# Mutating a nanobody against an archaeal GTP-binding protein

The target was a GTP-binding protein, or possibly one domain of it, from a Candidatus Lokiarchaeota archaeon.

Target sequence: MEVETAVKTKKVSFIGTSGVGKTTLIKMLTNNVIPTEHQPTIALDFQNINFKDLQISMWELGGQEQFQFMWDDFIKGSSLICVVSDSTEKNVLETKKIISKYNNKRNQMIAIANKQDNKNKTLSPKEIQKSLGIETIGMVAIEKSNRRILLNLLEEKMRSL

Starting nanobody: QVQLQESGGGLVQPGGSLRLSCAASGSVSSVDAYGWYRQPPGKQREWVATITNKGNAAYADSVKGRFAISRDNAKNTVYLQMNDLKPEDTAVYYCNAQSIYGQSWGQGTQVTVSS

Predicted starting complex, target first:
């Protein structure tokens, strides 16, 4: 018999322009829970996973410019906002503009410097953090260790709130 | 939990119009966004439109300019106005409600565009 359902639900929003790898990151974190993996363009998608004593509601916000005006509506109530970059110099500059617009001090924001396996075209996570002015973690898509590392970080950030 | 019931589907000629309704009941205050999805024959379900609690709306490229999503907060009802319908719009249309606790789906309403 169920006695209590005190599972805490925490919302994580993933923002960033098209092509930075938001969908791939969420697929990695949810381990095949994403129901519309191959949908090309959506304004919003989400998945729930359980990690430790948290239910993590992951919201992927559409990266196309036509959807970005809705981000304020969808990031409301997020415990954490993850801004994803493909780590190229051009995209880091574009990501800096996103941070200046949506970093409103009511939400905790970190950057995910994705695609770090492409050393010839990417800035290091340290360089990106210096440019963006927010905590930045480097990611290489598809490596198994990245899932647990990122989940532990997300849990740590959401629990400190 | 939110319960969703679609209505307004049917058979229409190319170039015609239909208005779909989605009546929401239950825990509607927890919903952050409503949407419409459709499943064409033999294809996977695809996103059509989303509307937020503040009334901001977004559309798939294939329906932009022809479809309009709206909501009536007093009736807890979401609408999809579909104009200039084409045979490619033939599908089962599903209403969706999204919150941090999960999604709710309606049972769907059939739209058939045929001459």
């Amino acid at each position: 018999m169920e006695v209590e359902t005190a599972v805490k639900t925490k919302k994580v929003s993933f923002i960033g322009t098209s092509g930075v790898g938001k969908t791939t990151l969420i697929k990695m974190l949810t381990n095949n829970v994403i129901p519309t993996e191959h949908q090309p363009t959506i304004a919003l998608d989400f998945q729930n996973i359980n990690f430790k004593d948290l239910q993590i509601s992951m919201w992927e916000l559409g990266g196309q410019e036509q959807f970005q005006f809705m981000w304020d509506d969808f990031i409301k109530g997020s415990s954490l906002i993850c801004v994803v970059s493909d780590s190229t110099e051009k995209n880091v500059l574009e990501t800096k503009k996103i941070i200046s617009k949506y970093n409103n001090k009511r939400n905790q924001m970190i950057a995910i410097a994705n695609k770090q396996d492409n050393k010839n075209k990417t800035l290091s996570p340290k360089e990106i953090q210096k440019s963006l002015g927010i905590e930045t973690i480097g990611m290489v898509a598809i490596e198994k260790s990245n899932r647990r590392i990122l989940l532990n970080l997300l849990e740590e950030k959401m629990r400190s709130l | 939990q939110v319960q969703l019931q679609e209505s307004g589907g049917g058979l229409v000629q190319p170039g015609g119009s239909l208005r779909l309704s989605c009546a929401a009941s239950g825990s509607v205050s927890s919903v952050d966004a409503y949407g419409w999805y459709r499943q064409p024959p033999g294809k996977q379900r695809e996103w059509v439109a989303t509307i937020t609690n503040k009334g901001n709306a977004a559309y798939a490229d294939s329906v932009k300019g022809r479809f309009a999503i709206s909501r009536d907060n007093a009736k807890n009802t979401v609408y999809l106005q579909m104009n200039d319908l084409k045979p490619e719009d033939t599908a089962v249309y599903y209403c969706n409600a999204q919150s941090i606790y999960g999604q709710s789906w309606g049972q769907g309403t059939q739209v058939t565009v045929s001459s």

The site spanned strands carrying Thr9, Lys11, Phe46 and Trp59, a loop with Ile42 and Ala43, and a helical stretch from Gln66 to Phe74. Numbering runs sequentially along each chain, not by an antibody scheme. Every structure and binding outcome here was computed, and none was measured. Each trial was compared with the working design, the best one up to that point.

## 1. Positions 52 and 54

In the binder's CDR2 loop, threonine 52 was changed to serine and lysine 54 to arginine. Thr52 had touched the target's Met70 and Phe74 and hydrogen-bonded to Asp73, with which Lys54 formed a salt bridge.

The pair ranked higher and became the working design. Both bonds to Asp73 survived, although Ser52 lost Met70 and Arg54 lay near the target's similarly charged Lys76. In CDR3, Gln98 lost the target's Leu44, and Ile100 lost Trp59. These contacts did not explain the gain, and neither mutation could be credited alone.

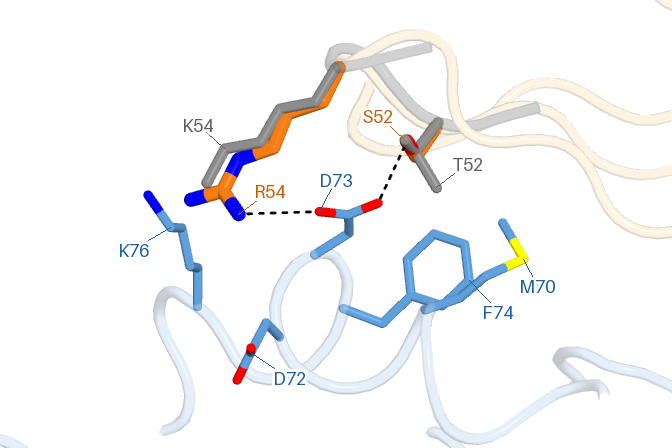
Thr52 to serine and Lys54 to arginine near the target's Asp73 and Phe74, with old side chains gray, new ones orange and target residues blue. These views use one predicted model apiece and draw its polar contacts as dashes; the discussion ignores those that don't recur across predictions.

## 2. Position 100

Isoleucine 100, which lay against the target's Thr9 and Lys11, was mutated to leucine.

This was expected to hurt, and Ile100 stayed. The variant could not be placed reliably on the target. Leucine branches farther from the backbone than isoleucine, so it may have fitted these strands less well.

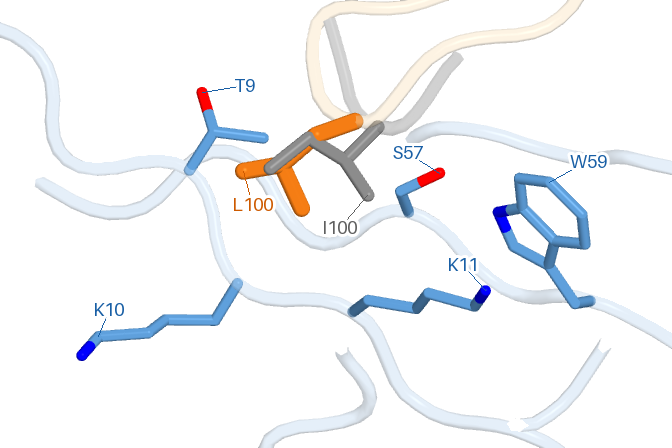
Ile100 to leucine, with the target's Thr9, Lys11, Ser57 and Trp59.

## 3. Position 30

Serine 30 in CDR1 was replaced with arginine. The serine had made no consistent contact with the target.

The ranking was essentially unchanged, and the mutation was not kept. Arginine found no lasting partner either, suggesting that this position lay outside the interface.

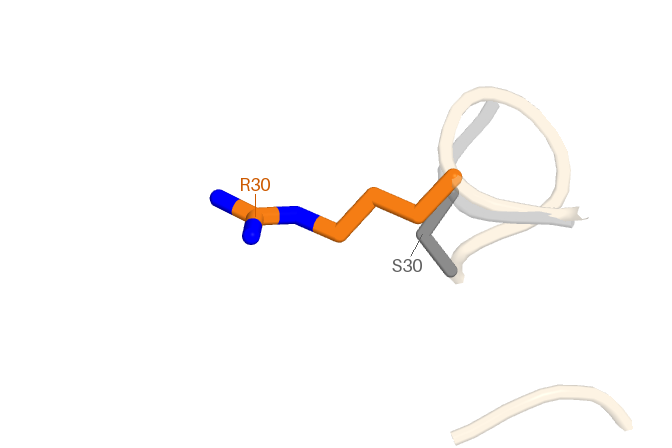
Ser30 to arginine, with no target residue near enough to draw.

## 4. Position 52

Next, serine 52 was changed to methionine. It had hydrogen-bonded to the target's Asp73 and rested against Phe74.

By the model, the variant was far less likely to bind, so serine remained. No dependable binding arrangement emerged. Methionine has no hydroxyl to offer the aspartate, and its length may also have crowded the helix.

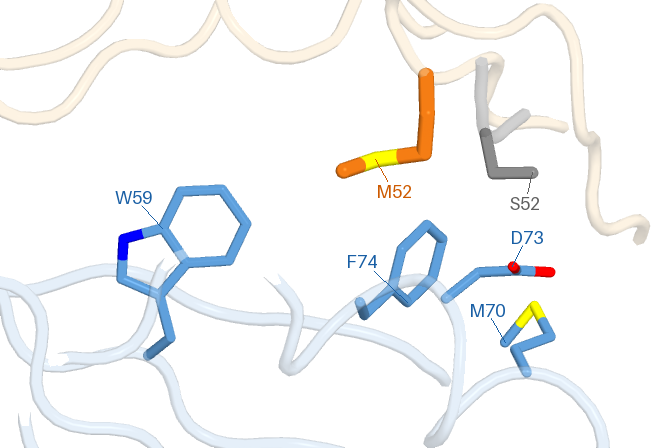
Ser52 to methionine, beside the target's Met70, Asp73 and Phe74.

## 5. Position 102

Glycine 102 in CDR3, which only grazed the target's Asn48, was mutated to serine.

The mutation was expected to help and joined the working design. Ser102 merely brushed the target's Phe46 and Asn48, but the binder's neighboring Tyr101 gained a backbone hydrogen bond to Asn48. Serine is less flexible than glycine and may have steadied the loop in a shape that allowed this bond.

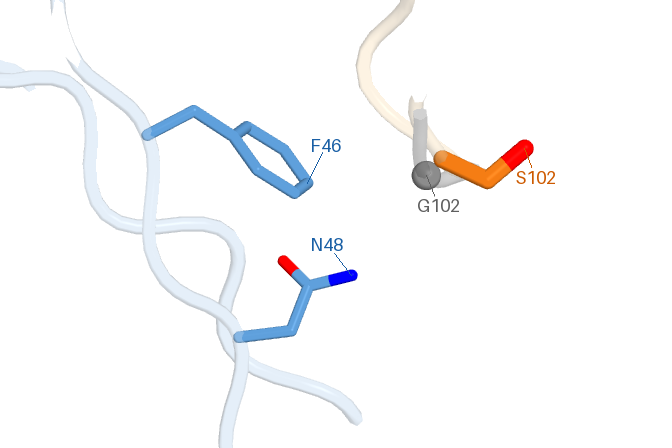
Gly102 to serine, near the target's Phe46 and Asn48.

## 6. Positions 101 and 103

This trial changed tyrosine 101 to arginine and glutamine 103 to glutamate. Besides its bond to Asn48, Tyr101 had touched the target's Thr9, while Gln103 lay against Phe46.

The variant ranked far lower and was dropped. Its position on the target was uncertain. Losing the aromatic ring or putting charge beside Phe46 could each have been costly, and this trial could not separate them.

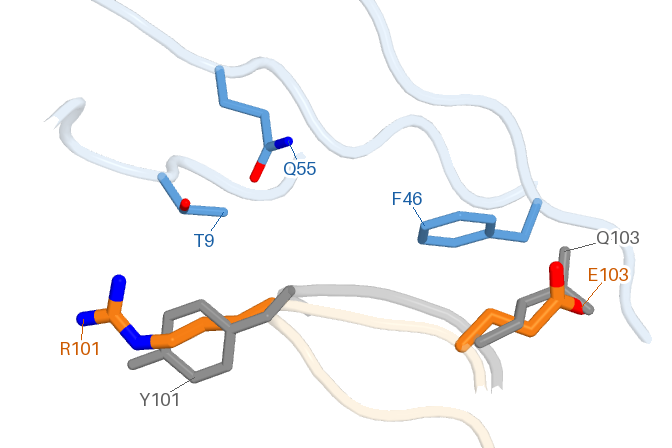
Tyr101 to arginine and Gln103 to glutamate, overlaid on the earlier design's pose, with the target's Thr9, Phe46 and Gln55.

## 7. Position 50

Threonine 50 in CDR2 was replaced with valine. It had made only glancing contact with the target's Met70 and Phe74.

The change was expected to hurt badly and was discarded. No reliable complex was predicted. Valine is nearly threonine's shape, which pointed to the missing hydroxyl. That group had shown no bond to the target, so it may have supported the nanobody's own structure.

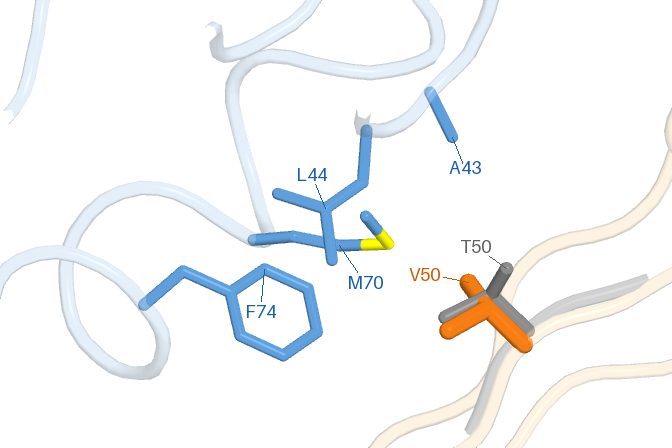
Thr50 to valine, with the target's Ala43, Leu44, Met70 and Phe74.

## 8. Position 101

Tyrosine 101, with its contact to the target's Thr9 and backbone bond to Asn48, was mutated to leucine.

The model made binding much less likely, and tyrosine was retained. The variant had no trustworthy placement. Leucine has the same backbone groups, so the tyrosine side chain itself probably mattered, perhaps by holding the loop against the strands.

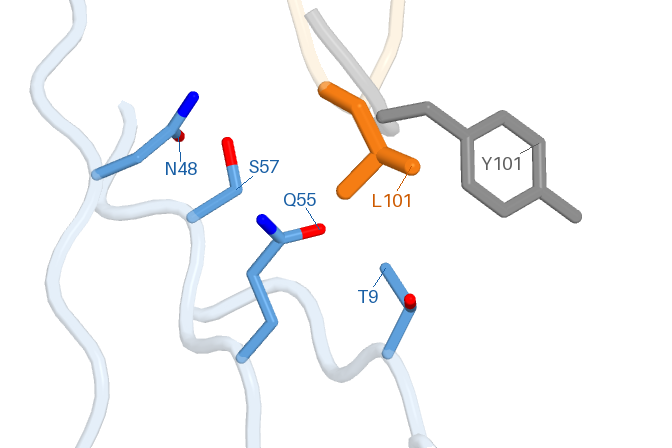
Tyr101 to leucine, near the target's Thr9, Asn48, Gln55 and Ser57.

## 9. Positions 100 and 101

Isoleucine 100 was changed to methionine and tyrosine 101 to threonine. Ile100 had touched the target's Thr9 and Lys11, with a backbone hydrogen bond to Ser57. Tyr101 had met Thr9 and Asn48.

Together they ranked far lower, and neither was kept. Met100 preserved isoleucine's contacts, while Thr101 still reached Thr9 but lost the Asn48 bond. This fitted a need for tyrosine, although methionine may have shared the blame.

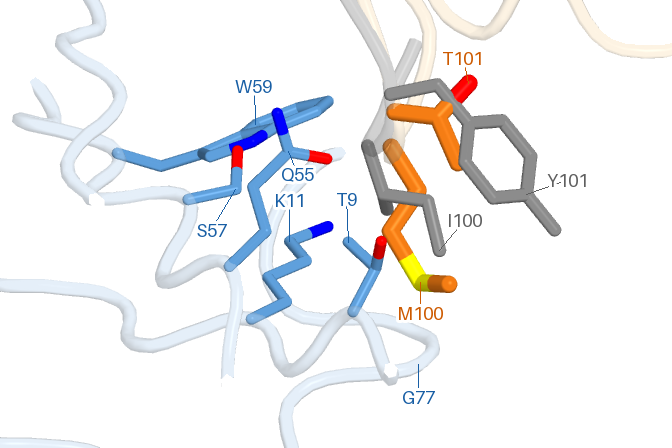
Ile100 to methionine and Tyr101 to threonine, with the target's Thr9, Lys11, Ser57 and Trp59.

## 10. Position 98

Glutamine 98, then lying against the target's Phe46 and Trp59, was mutated to threonine.

By the model, this variant was more likely to bind, and it became the working design. Thr98 touched the same two rings, and the binder's Tyr101 gained a backbone hydrogen bond to the target's Gln55. The shorter, branched side chain may have let CDR3 settle more snugly.

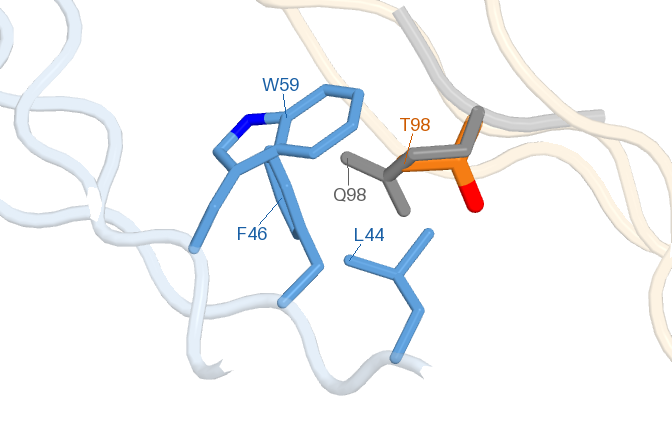
Gln98 to threonine, beside the target's Leu44, Phe46 and Trp59.

## 11. Positions 99 and 103

Here serine 99 went to threonine and glutamine 103 to arginine. Ser99 had lightly touched the target's Phe46, Ser57 and Trp59, and Gln103 had rested on Phe46.

The combination was expected to hurt severely and was set aside. The model settled on no convincing arrangement. Added bulk at either position might have displaced the loop.

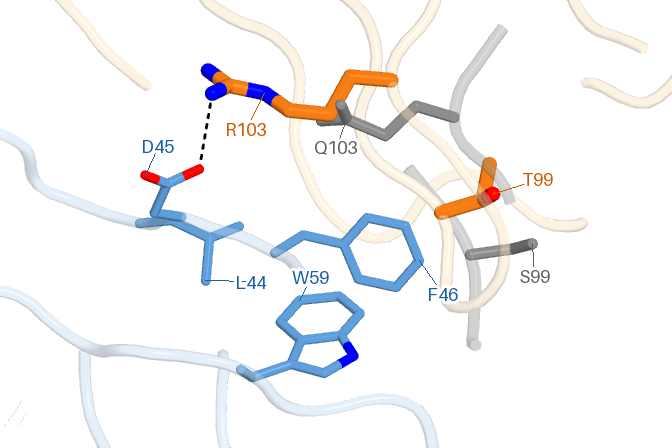
Ser99 to threonine and Gln103 to arginine, with the target's Asp45, Phe46 and Trp59.

## 12. Position 103

Glutamine 103, the neighbor of the target's Phe46, was then changed to arginine alone.

It ranked far lower, so glutamine stayed. Arg103 kept Phe46 and added a salt bridge to the target's Asp45, but the binder's Tyr101 lost its bond to Gln55. Reaching the aspartate may have pulled CDR3 out of position. Arginine alone could thus have accounted for the previous result, leaving Thr99's effect unknown.

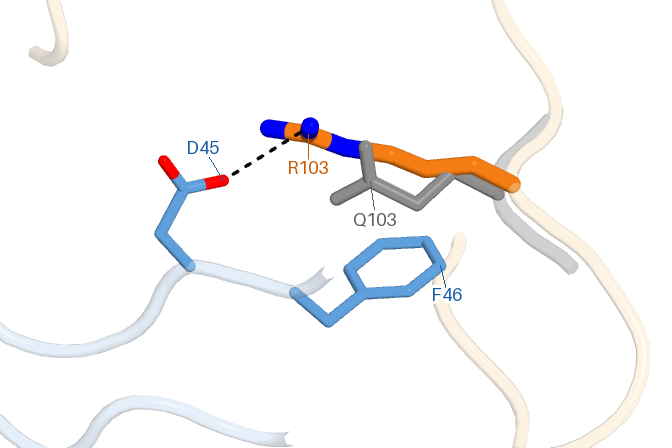
Gln103 to arginine, next to the target's Asp45 and Phe46.

## 13. Position 52

Serine 52, which bonded to the target's Asp73 and touched Phe74, was replaced with glycine.

Predicted binding became far less likely, and the working design stood. The variant could not be positioned with confidence. Since both larger and smaller replacements had fared poorly, the hydroxyl shared by serine and threonine was probably what counted.

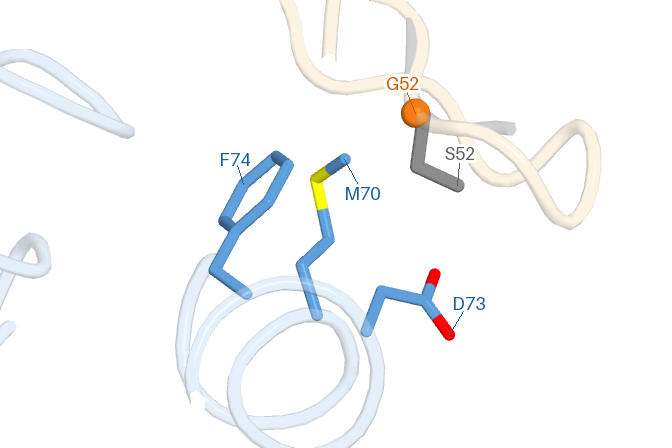
Ser52 to glycine, overlaid on the earlier design's pose, with the target's Met70, Asp73 and Phe74.

## 14. Position 50

Threonine 50, by now resting against the target's Phe74, was mutated to leucine.

This ranked lower and was not adopted. Leu50 reached the target's Ala43 and Leu44 as well as Phe74, but like valine it lacked a hydroxyl. The extra hydrophobic contact may have partly offset that loss.

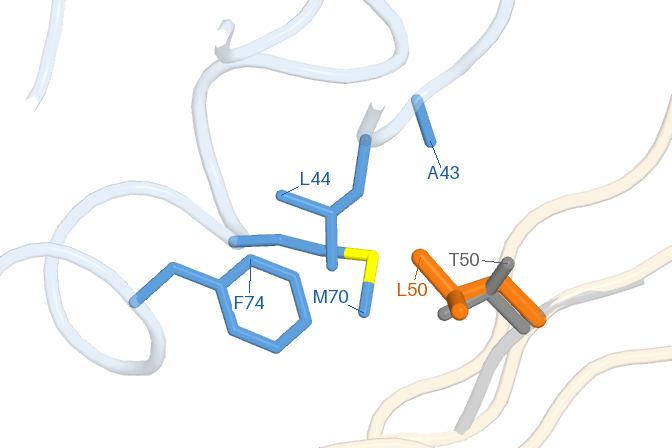
Thr50 to leucine, among the target's Ala43, Leu44, Met70 and Phe74.

## 15. Positions 56 and 103

Asparagine 56 in CDR2 was changed to lysine and glutamine 103 to arginine. Asn56 had touched the target's Phe69 and Met70 and hydrogen-bonded to Asp73, while Gln103 lay on Phe46.

The pair was expected neither to help nor to hurt, and was not carried forward. Lys56 kept those neighbors, formed a salt bridge with Asp73 and hydrogen-bonded to Phe69's backbone. Arg103 again paired with Asp45. Because arginine alone had ranked far lower, lysine apparently compensated, plausibly through its new bonds, though it was never tried by itself.

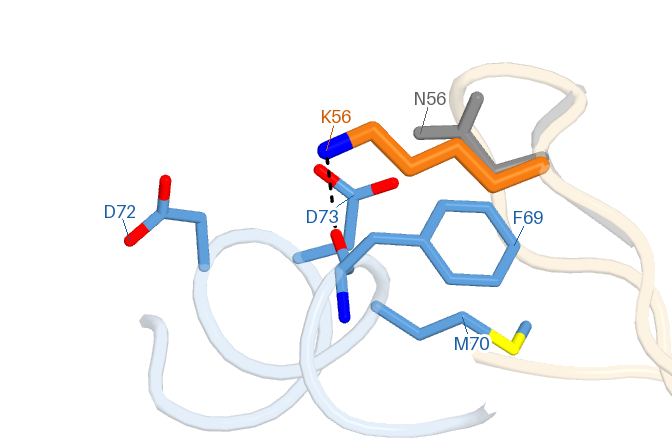
Asn56 to lysine, with the target's Phe69, Met70, Asp72 and Asp73.

## What the predictions favor

The best design came from trial 10 and carried Ser52, Arg54, Thr98 and Ser102. It ranked far higher than the starting nanobody, with a confidently predicted interface.

Final nanobody: QVQLQESGGGLVQPGGSLRLSCAASGSVSSVDAYGWYRQPPGKQREWVATISNRGNAAYADSVKGRFAISRDNAKNTVYLQMNDLKPEDTAVYYCNATSIYSQSWGQGTQVTVSS

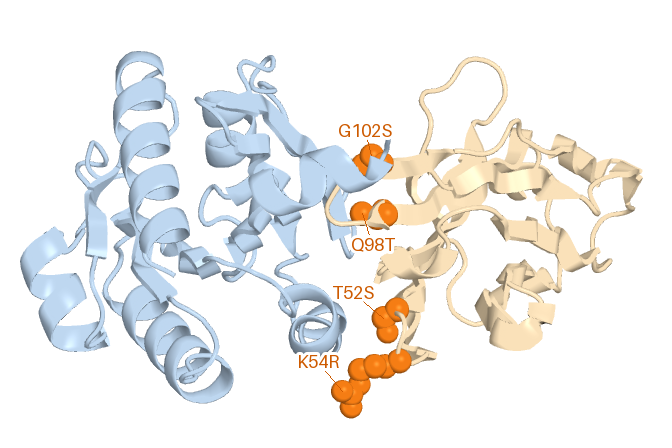
The whole final complex, with the target pale blue, the binder pale orange and side chains that differ from the start as orange spheres.

On the target's helical side, the predictions favored surrounding Asp73 with a small hydroxyl side chain at binder position 52, a positive charge at 54 and a hydrogen-bond donor at 56. Beside the target's Phe74, binder position 50 favored threonine over purely hydrophobic residues.

Along the strands, they favored a compact binder Thr98 against the target's Phe46 and Trp59, Ile100 against Thr9 and Lys11, and a neutral Gln103 on Phe46. The binder's Tyr101, followed by Ser102, supplied backbone bonds to the target's Asn48 and Gln55. The binder's Asp32, Ala33, Trp47, Ala58 and Lys64 also made contact but were never varied.

The predictions argued against removing the hydroxyls at binder positions 50 and 52, replacing Ile100 or Tyr101, or introducing Arg103 alone. An added contact was no guarantee of a higher ranking, particularly when CDR3 lost a backbone bond in exchange.